# Light- and heavy-chain contacts on the arginine-bearing helix of Prp

The most distinctive residue of this site is an arginine, long and positively charged, on a helix that otherwise offers a mostly greasy face. The helix belongs to Prp, the bacterial cysteine protease that processes a ribosomal protein. Around the arginine lie valine, leucine and isoleucine, with a strand edge on one side and an acidic, loop-bound end on the other. The binder was an antibody Fv with a heavy and a light chain. No binder described here was ever made or tested: structures and binding effects alike are computed predictions.

Target, Prp: MIQFTVWKSRDQYRGFESAGHAGYAAMDEDDIICAAVSALTINAVNSISCFTEDAYELEQAEDGGFLRIYFPEEPGEKVSLLMDSLVLGIRNIEADYGNEYITLRVEEV

Starting Fv, heavy and light chains: VH: QVQLQQSGPELVKPGASVKISCKASGYTFTDYNMNWVKQRPGQGLEWIGRIFIRTGDANYSEKFKGKATLTADKSSSTAYMHLSSLTSVDSAVYFCARPPSILVPGDLDVYWGQGTSVTVSS VL: DILLTQSPAILSVSPGERVSLSCRASQSIEFFLHWYQQRTNGSPRPLIKYVSQLYSGIPSRFSGSGSGTDFTLNINSVESEDIADYFCQQSESDPLTFGAGTKLELK

In silico complex, binder last:
């Protein structure tokens, strides 16, 4: 199961973390849920880098089972929009495949 | 055009069971899931559950576990809801509703069936 | 379960008036809030998805706003065809839940 956590403070995004594996496919096959989550998360990080100057700190594991991003300062409108886009996508994957493969939590910090 | 055509009205006695159908057309049935919703006369809407069409698995609202069973027939593009051990509180209009799918870009729309009236009377 | 509280329960209006319908969530649902219209003996008609996005064919006099826990449906100039029940619904988490509705009626 992928545990996807988005952190907020006073209605502002502070970062997100994706941990685990969906377990949707057999061990030696491509997992379409993992692929979809990776595409959305990597594209979100790359879009922040390409289209904004907002600071962020990035942490990831070699096996792709962990990705964390943290915004040390309050993010601007562009990062906020990219985060809304990410939340929409992750929630839709969760709704489409079910909570046994991925859960999204939005936590106040 | 997306269309969800539900089976006709049911008039049944207490203790009986009914099976409501929801035939889908105008889209790829296996690309989407199906929600079921209950509405008692003059009251709000209650979510019964969701069937994952691709796998045949279903999730149920706690209130409807043991009451409703959701199934689907991929070959006929038809979702079904079986209601068991009917009592007067089960008298309602029941809707199927198709949620959006991550598999279909730009399709964030929900579509509803016309509703199926179930009346439980002695 | 996330409770959606709609107010007022009944709203009596004349054609041409501007109305606002409230929906409040018991906890944050971000932007996963949708609005439906239901006429007598009709199916729920989707009006607005994701707070503010109108469905195709919905007149521009309808609009939505809000975020988190507080949401509003506006009808800028009510027409007689707008007489119906209006429900909000959240899709943030299971179980999906609906508000009890606001009944819009003519004075």
């Amino acid at each position: 199961m992928i545990q996807f956590t988005v952190w907020k403070s006073r209605d502002q995004y502070r970062g997100f973390e994706s941990a685990g594996h969906a377990g949707y496919a057999a061990m030696d096959e491509d997992d379409i849920i993992c692929a979809a989550v990776s595409a959305l998360t990597i594209n979100a990080v790359n879009s922040i880098s390409c289209f904004t100057e907002d600071a962020y700190e990035l942490e990831q594991a070699e096996d792709g089972g962990f990705l964390r991003i943290y915004f040390p300062e309050e993010p601007g409108e562009k990062v906020s929009l990219l985060m809304d886009s990410l939340v929409l996508g992750i929630r839709n994957i969760e709704a489409d495949y079910g909570n046994e493969y991925i859960t999204l939590r939005v936590e106040e910090v | 055009q997306v269309q969800l055509q539900q089976s006709g009205p049911e008039l049944v006695k207490p203790g009986a069971s009914v099976k409501i159908s929801c035939k889908a057309s105008g889209y790829t049935f296996t690309d989407y899931n199906m929600n079921w919703v209950k509405q008692r006369p003059g009251q709000g809407l209650e979510w019964i559950g969701r069937i994952f069409i691709r796998t045949g698995d279903a999730n149920y609202s706690e209130k409807f576990k043991g009451k409703a069973t959701l199934t689907a027939d991929k070959s006929s593009s038809t979702a079904y809801m079986h209601l068991s051990s009917l009592t007067s509180v089960d008298s309602a209009v029941y809707f199927c509703a198709r949620p959006p799918s991550i598999l279909v870009p730009g399709d964030l729309d929900v579509y509803w069936g016309q509703g199926t009236s179930v009346t439980v009377s002695s | 379960d996330i409770l959606l509280t709609q107010s007022p329960a009944i709203l009596s209006v004349s054609p041409g008036e501007r109305v606002s319908l409230s929906c409040r969530a018991s906890q944050s649902i971000e932007f996963f809030l949708h609005w439906y219209q239901q006429r007598t003996n009709g199916s729920p008609r989707p009006l607005i998805k994701y707070v503010s996005q109108l469905y195709s064919g919905i007149p521009s006099r309808f609009s939505g706003s809000g975020s988190g826990t507080d949401f509003t449906l506006n009808i800028n100039s009510v027409e007689s065809e707008d007489i119906a029940d209006y429900f909000c619904q959240q899709s943030e988490s299971d179980p999906l839940t609906f508000g009890a509705g606001t009944k819009l009626e003519l004075k």

Residues are numbered sequentially along each chain. The arginine is target R91. In the starting model, light E92 formed a salt bridge with it, packed against it and made a backbone hydrogen bond to it, while light F32 lay over V87, L88 and R91. Light F31 covered D84, V87 and L88, and light Y50 touched L88. Light E30 paired with K8 on the strand edge. The heavy chain held the far end of the helix through N33, F52 and I102, all near D96. Each trial edited the best design so far, called the template, and only edits predicted to help were carried forward.

## The helix face: heavy I102, light F31 and light F32

Trial 1 combined heavy I102L, in the third heavy loop, with light F31W, in the first light loop. The pair was expected to hurt binding badly. I102 had packed on target I93 and D96 and made a backbone hydrogen bond to D96; F31 had covered D84, V87 and L88. The model placed neither replacement reliably. Tryptophan's greater bulk may have been hard to accommodate at 31, but the trial could not separate the two edits.

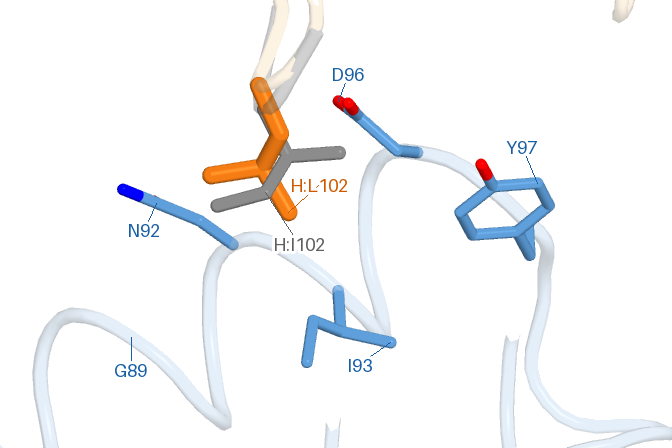
Heavy I102L beside target G89, N92, I93, D96 and Y97, with the old side chain gray, the new one orange and the target's residues blue. Dashes in these pictures mark polar contacts in a single prediction; the text counts only contacts that most of the models share.

Trial 2 made the single edit light F31H. A large loss of binding was predicted, and the template stayed as it was. The phenylalanine's contacts with D84, V87 and L88 gave way to a histidine with no dependable position. Histidine is also aromatic but more polar, which probably suited the greasy V87 and L88 less well.

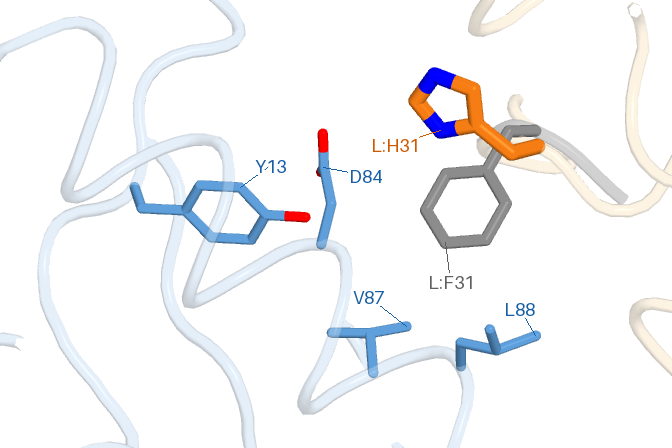
Light F31H beside target Y13, D84, V87 and L88.

Trial 3 paired light F32Y with light D94Y, the latter in the third light loop. Together they were expected to hurt severely. F32 had packed on V87, L88 and R91, whereas D94 had no steady contact with the target. Neither tyrosine could be placed with confidence, so the contacts did not show which edit did the harm.

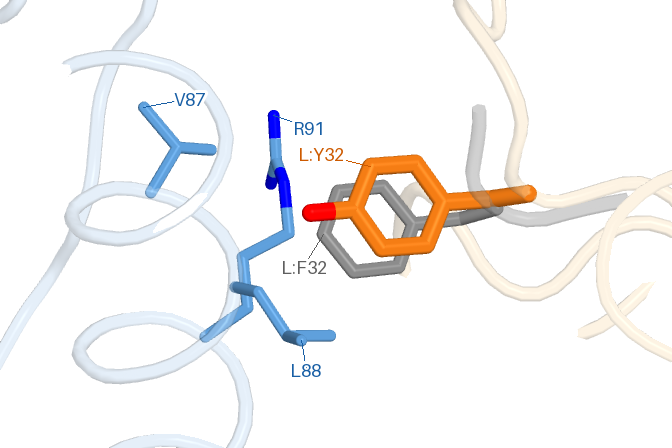
Light F32Y beside target V87, L88 and R91.

## The strand edge and the far loop: light position 30 and heavy position 55

Trial 4 joined heavy T55R, in the second heavy loop, to light E30L, in the first light loop. This pair was expected to help greatly, and both edits entered the template. T55 had touched nothing steadily; R55 gained a side-chain hydrogen bond to the backbone of target Y97. E30 gave up its salt bridge with K8, but L30 packed on K8, V87 and V106. Elsewhere, light S91 gained a backbone hydrogen bond to R91 and light S67 a hydrogen bond to D11. Light E92 lost its packing and salt bridge with R91, and heavy R50 now sat near that like-charged residue. A greasy side chain probably matched V87 and V106 better than a charged one, though the gain could not be divided between the edits.

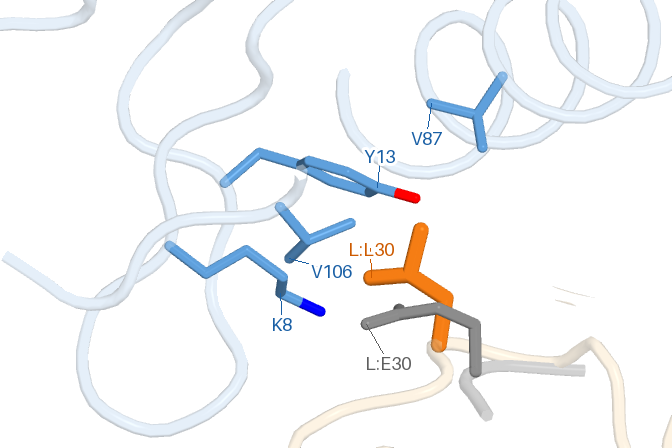
Light E30L beside target K8, Y13, V87 and V106.

## Around R91: the first and third light loops

Trial 5 combined light F32G with light S91F. The prediction was a clear loss. G32 kept no steady contact where F32 had covered V87, L88 and R91. F91 retained the backbone hydrogen bond to R91 and added packing on R91 and A95, while heavy R55 gained contact with Y24. These additions apparently did not make up for a glycine that has no side chain to pack, although the edits were not tested apart.

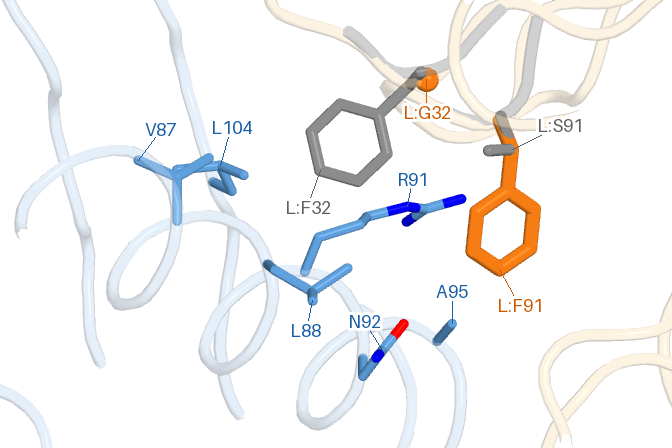
Light S91F and light F32G beside target V87, L88, R91, N92, A95 and L104.

Trial 6 returned to light F31, this time as F31V alone. It was expected to hurt binding strongly. The phenylalanine had still been packing on D84, V87 and L88, and the valine found no reliable placement. Valine is greasy but much smaller, so it probably could not fill the same space.

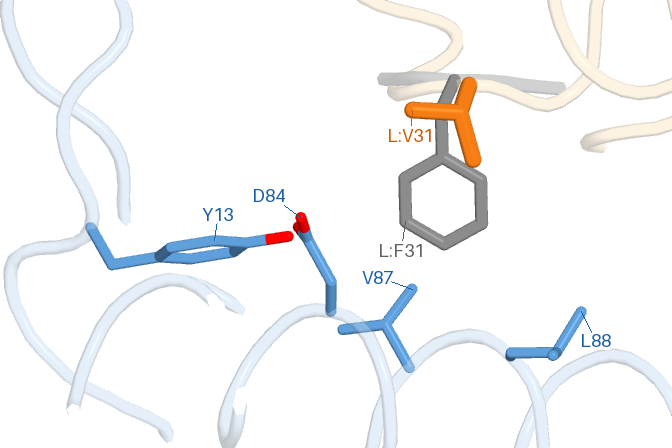
Light F31V, laid onto the earlier design's pose, beside target Y13, D84, V87 and L88.

Trial 7 paired light L30Q with light S91Y. Binding was predicted to weaken plainly. Q30 touched only V106, losing the leucine's contacts with K8 and V87. Y91 kept the backbone hydrogen bond to R91 and packed on A95. Glutamine's polarity was a likely handicap beside the two valines, but the tyrosine's share remained unknown.

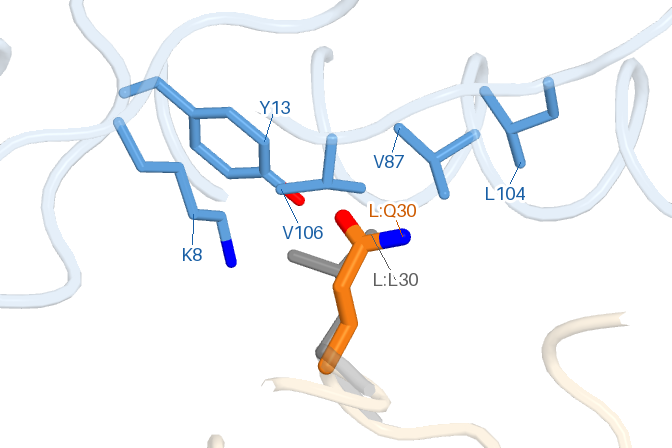
Light L30Q beside target K8, Y13, V87, L104 and V106.

## The acidic end of the helix: heavy N33, R50 and I102

Trial 8 combined heavy N33Y, in the first heavy loop, with light S28R, in the first light loop. The pair was expected to be very damaging. N33's side chain had hydrogen-bonded to the backbone of D96, while S28 had only grazed V106. Neither new residue settled into a trustworthy position. Tyrosine is far larger than asparagine and may have crowded the site, though S28R could also have contributed.

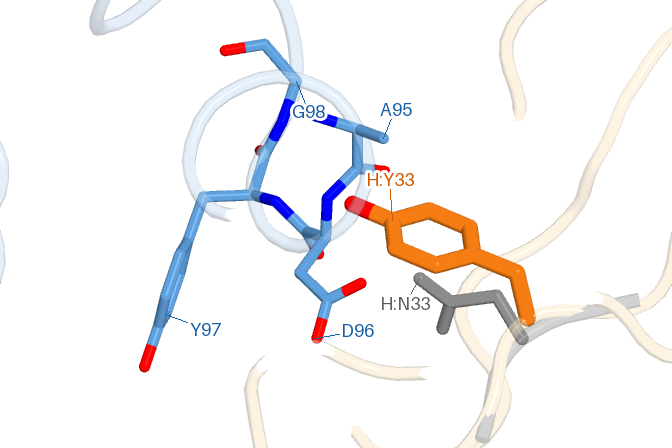
Heavy N33Y, laid onto the earlier design's pose, beside target A95, D96, Y97 and G98.

Trial 9 brought together light F31R and light D94Y. A severe loss was predicted. F31 had packed on D84, V87 and L88, and in this template D94 formed a salt bridge with R91. No dependable placement emerged for either replacement. A charged arginine was probably a poor substitute for phenylalanine against V87 and L88, but the loss of D94 clouded the comparison.

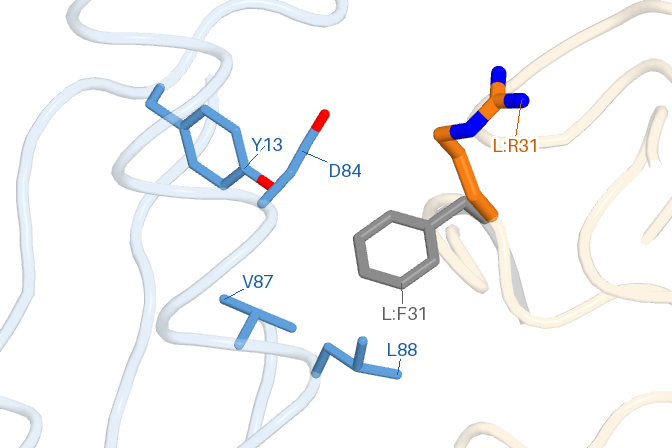
Light F31R, laid onto the earlier design's pose, beside target Y13, D84, V87 and L88.

Trial 10 tested light F32M by itself. It was expected to hurt, though less drastically than the trial before it. M32 still packed on V87 and R91 but lost L88. Methionine is greasy yet lacks an aromatic ring, which may be why it covered this patch less completely.

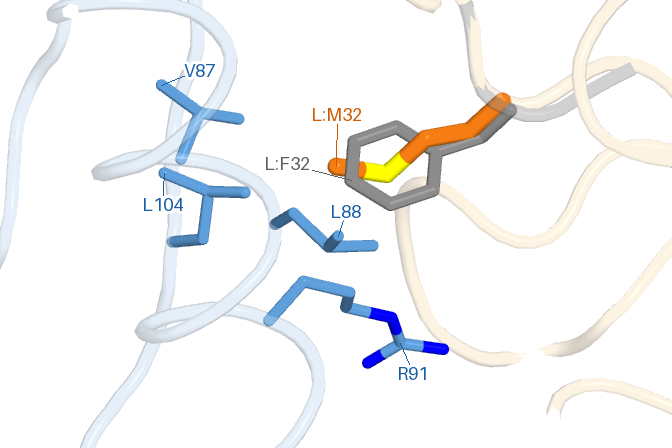
Light F32M beside target V87, L88, R91 and L104.

Trial 11 paired heavy R50W with heavy I102D. Binding was predicted to suffer greatly. R50 had lain near like-charged R91, and I102 had packed on I93 and D96 while its backbone hydrogen-bonded to D96. The model could not place either new side chain with confidence. An aspartate at 102 would probably have been repelled by D96, but the effect of the tryptophan could not be isolated.

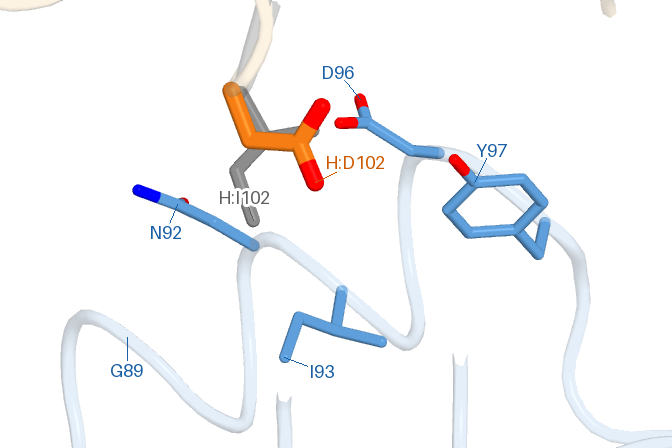
Heavy I102D beside target G89, N92, I93, D96 and Y97.

## The third light loop: light position 92

Trial 12 made one edit, light E92L. It was expected to help greatly and became part of the template. By this stage E92 held R91 only through its backbone. L92 kept that hydrogen bond and added side-chain packing on strand residues L104 and V106; light F31 lost its contact with V87. The leucine probably helped by setting a greasy side chain against greasy neighbors, where the glutamate had found no steady side-chain contact.

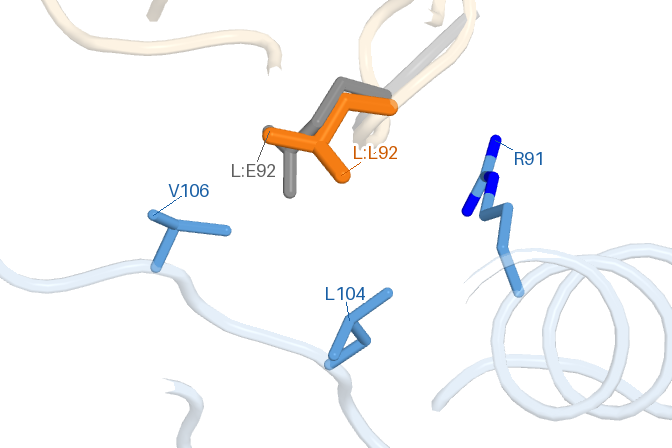
Light E92L beside target R91, L104 and V106.

Trial 13 combined light L92G with heavy S101R, in the third heavy loop. A clear loss was predicted. G92 kept the backbone hydrogen bond to R91 but lost L104 and V106. S101 had hydrogen-bonded to D96; R101 packed on D96 and formed a salt bridge with it. Heavy I102 also gained G89, and light F31 regained V87. The missing leucine side chain may have outweighed these gains, but the trial could not prove it.

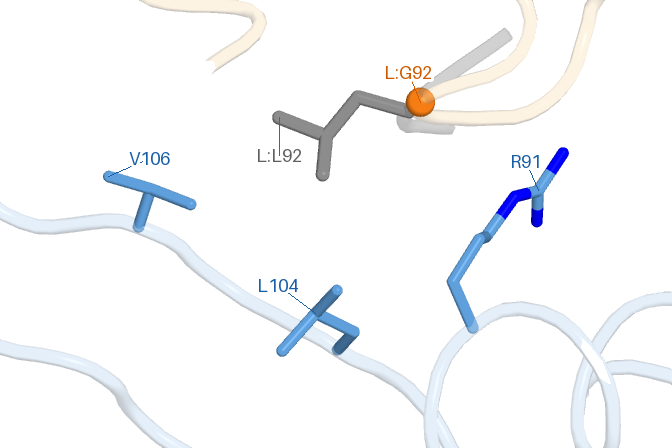
Light L92G beside target R91, L104 and V106.

## Between the chains: heavy loops and light position 32

Trial 14 paired heavy R55M with heavy S101N. The combination was expected to hurt severely. M55 lost the side-chain hydrogen bond to the backbone of Y97 and only brushed Y24; N101 lost the hydrogen bond to D96 and merely skimmed that residue. Heavy I102 exchanged I93 for G89, while light F31 regained V87. Methionine is a poor replacement for arginine's hydrogen bonding, a plausible part of the loss alongside the change at 101.

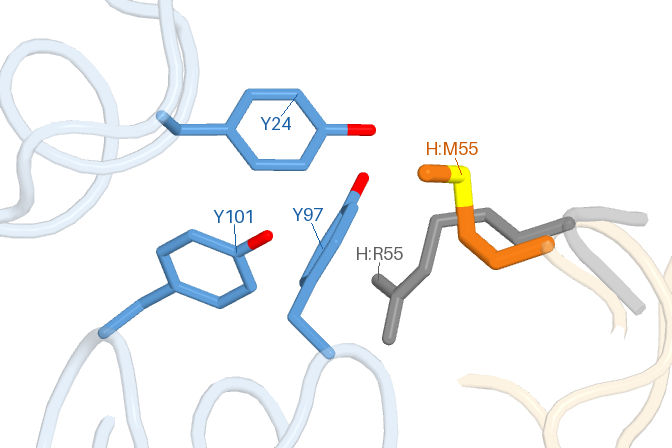
Heavy R55M beside target Y24, Y97 and Y101.

Trial 15 joined light Q27I to light F32Y. Together they were predicted to weaken binding greatly. Q27 had only grazed V106, and I27 made no steady contact. Y32 gained a side-chain hydrogen bond to the backbone of V87 and packed on V87 and R91, but lost L88. Light L92 also lost L104, while F31 regained V87. The tyrosine's polar hydroxyl may have fitted this greasy patch poorly, though Q27I was changed as well.

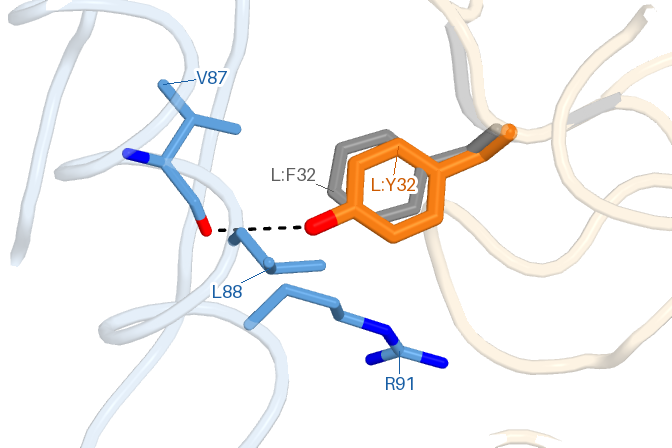
Light F32Y, from the trial with light Q27I, beside target V87, L88 and R91.

Trial 16 introduced light F32D alone. The expected effect was strongly harmful. D32 scarcely reached R91 and lost V87 and L88, although F31 regained V87. Aspartate carries the charge opposite to arginine's, but no salt bridge formed, and its small, charged side chain probably could not replace the greasy ring.

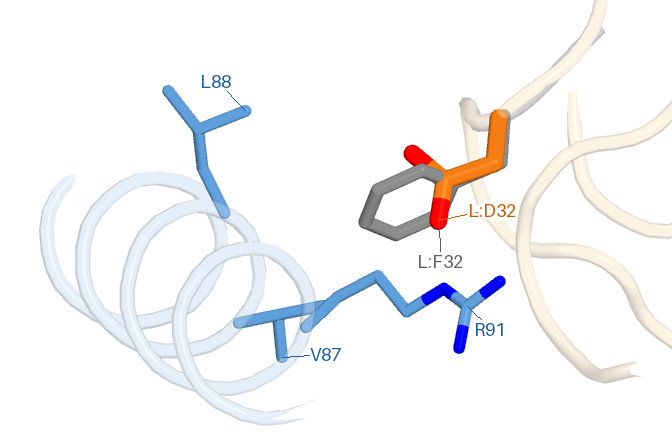
Light F32D beside target V87, L88 and R91.

Trial 17 combined heavy I102L with light L92P. It was expected to hurt badly. L102 packed on N92, I93 and D96 and kept its backbone hydrogen bond to D96, so its own contacts looked sound. P92 lost both the backbone hydrogen bond to R91 and the packing on L104 and V106, touching R91 and A95 instead. Heavy S101 lost its hydrogen bond to D96. Two like-charge approaches, R50 to R91 and D57 to E100, were relieved; S28 gained V106 and F31 regained V87. Lost greasy contact at 92 was the likelier cause, but I102L was not cleared.

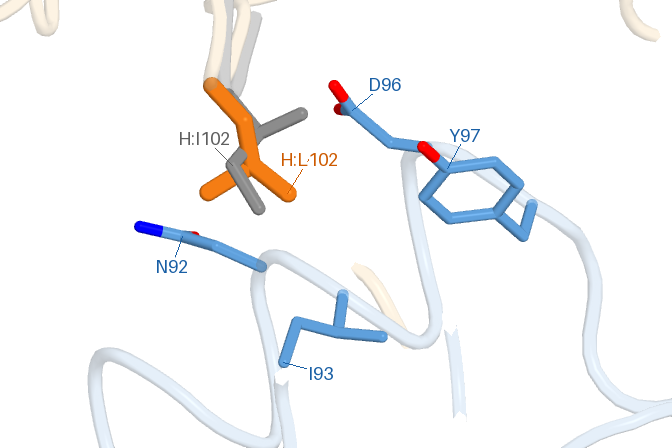
Heavy I102L beside target N92, I93, D96 and Y97.

Trial 18 tested light F32Y without a partner. A large loss was again predicted. Y32 kept all three packing contacts, with V87, L88 and R91, and added a side-chain hydrogen bond to the backbone of V87. F31 regained V87, but L92 lost L104. These contacts did not account for so large a penalty; the cost of burying a polar hydroxyl was one possible reason.

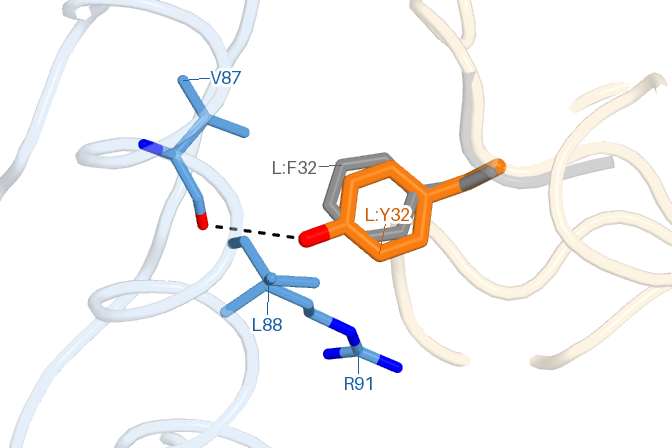
Light F32Y, tested alone, beside target V87, L88 and R91.

## The final interface

The best design was the template left by trial 12, carrying heavy T55R, light E30L and light E92L. It was predicted to bind far better than the starting Fv.

Final Fv, heavy and light chains: VH: QVQLQQSGPELVKPGASVKISCKASGYTFTDYNMNWVKQRPGQGLEWIGRIFIRRGDANYSEKFKGKATLTADKSSSTAYMHLSSLTSVDSAVYFCARPPSILVPGDLDVYWGQGTSVTVSS VL: DILLTQSPAILSVSPGERVSLSCRASQSILFFLHWYQQRTNGSPRPLIKYVSQLYSGIPSRFSGSGSGTDFTLNINSVESEDIADYFCQQSLSDPLTFGAGTKLELK

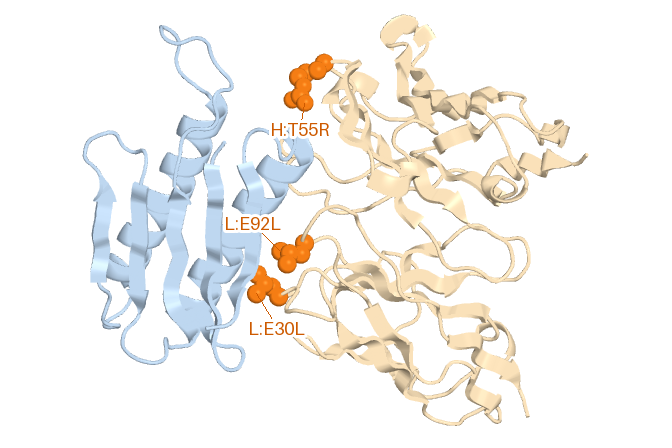
The whole final complex, with the target pale blue, the binder pale orange and the side chains that differ from the start shown as orange spheres.

## What this target wants from a binder

The predictions favored a greasy light chain across the helix and strand edge. Light 31 called for phenylalanine: tryptophan, histidine, valine and arginine all came out far worse, although only histidine and valine were tested alone. Light 32 also favored phenylalanine. Methionine alone was worse, and aspartate and tyrosine alone were far worse, so neither partial packing nor an extra hydrogen bond was enough.

Light 92 favored leucine, which reached L104 and V106 while its backbone held R91. That was the clearest single improvement; glycine and proline fared worse in paired trials. Leucine at light 30 was also favored over glutamate and glutamine, but every comparison there included a second edit.

For R91, the final model combined backbone hydrogen bonds from light 91 and 92, packing from F32 and a salt bridge from D94. Keeping an acidic residue at 94 seemed prudent, though its replacement was never tested alone.

On the heavy chain, the predictions supported hydrogen-bonding side chains at N33, R55 and S101, and a greasy I102 near I93 and D96. This advice is less certain, because every heavy-chain edit was tested with another. The safest reading is to avoid polar or charged side chains at light 31 and 32, to avoid shrinking light 92, and to treat a new hydrogen bond or salt bridge as no guarantee of tighter predicted binding.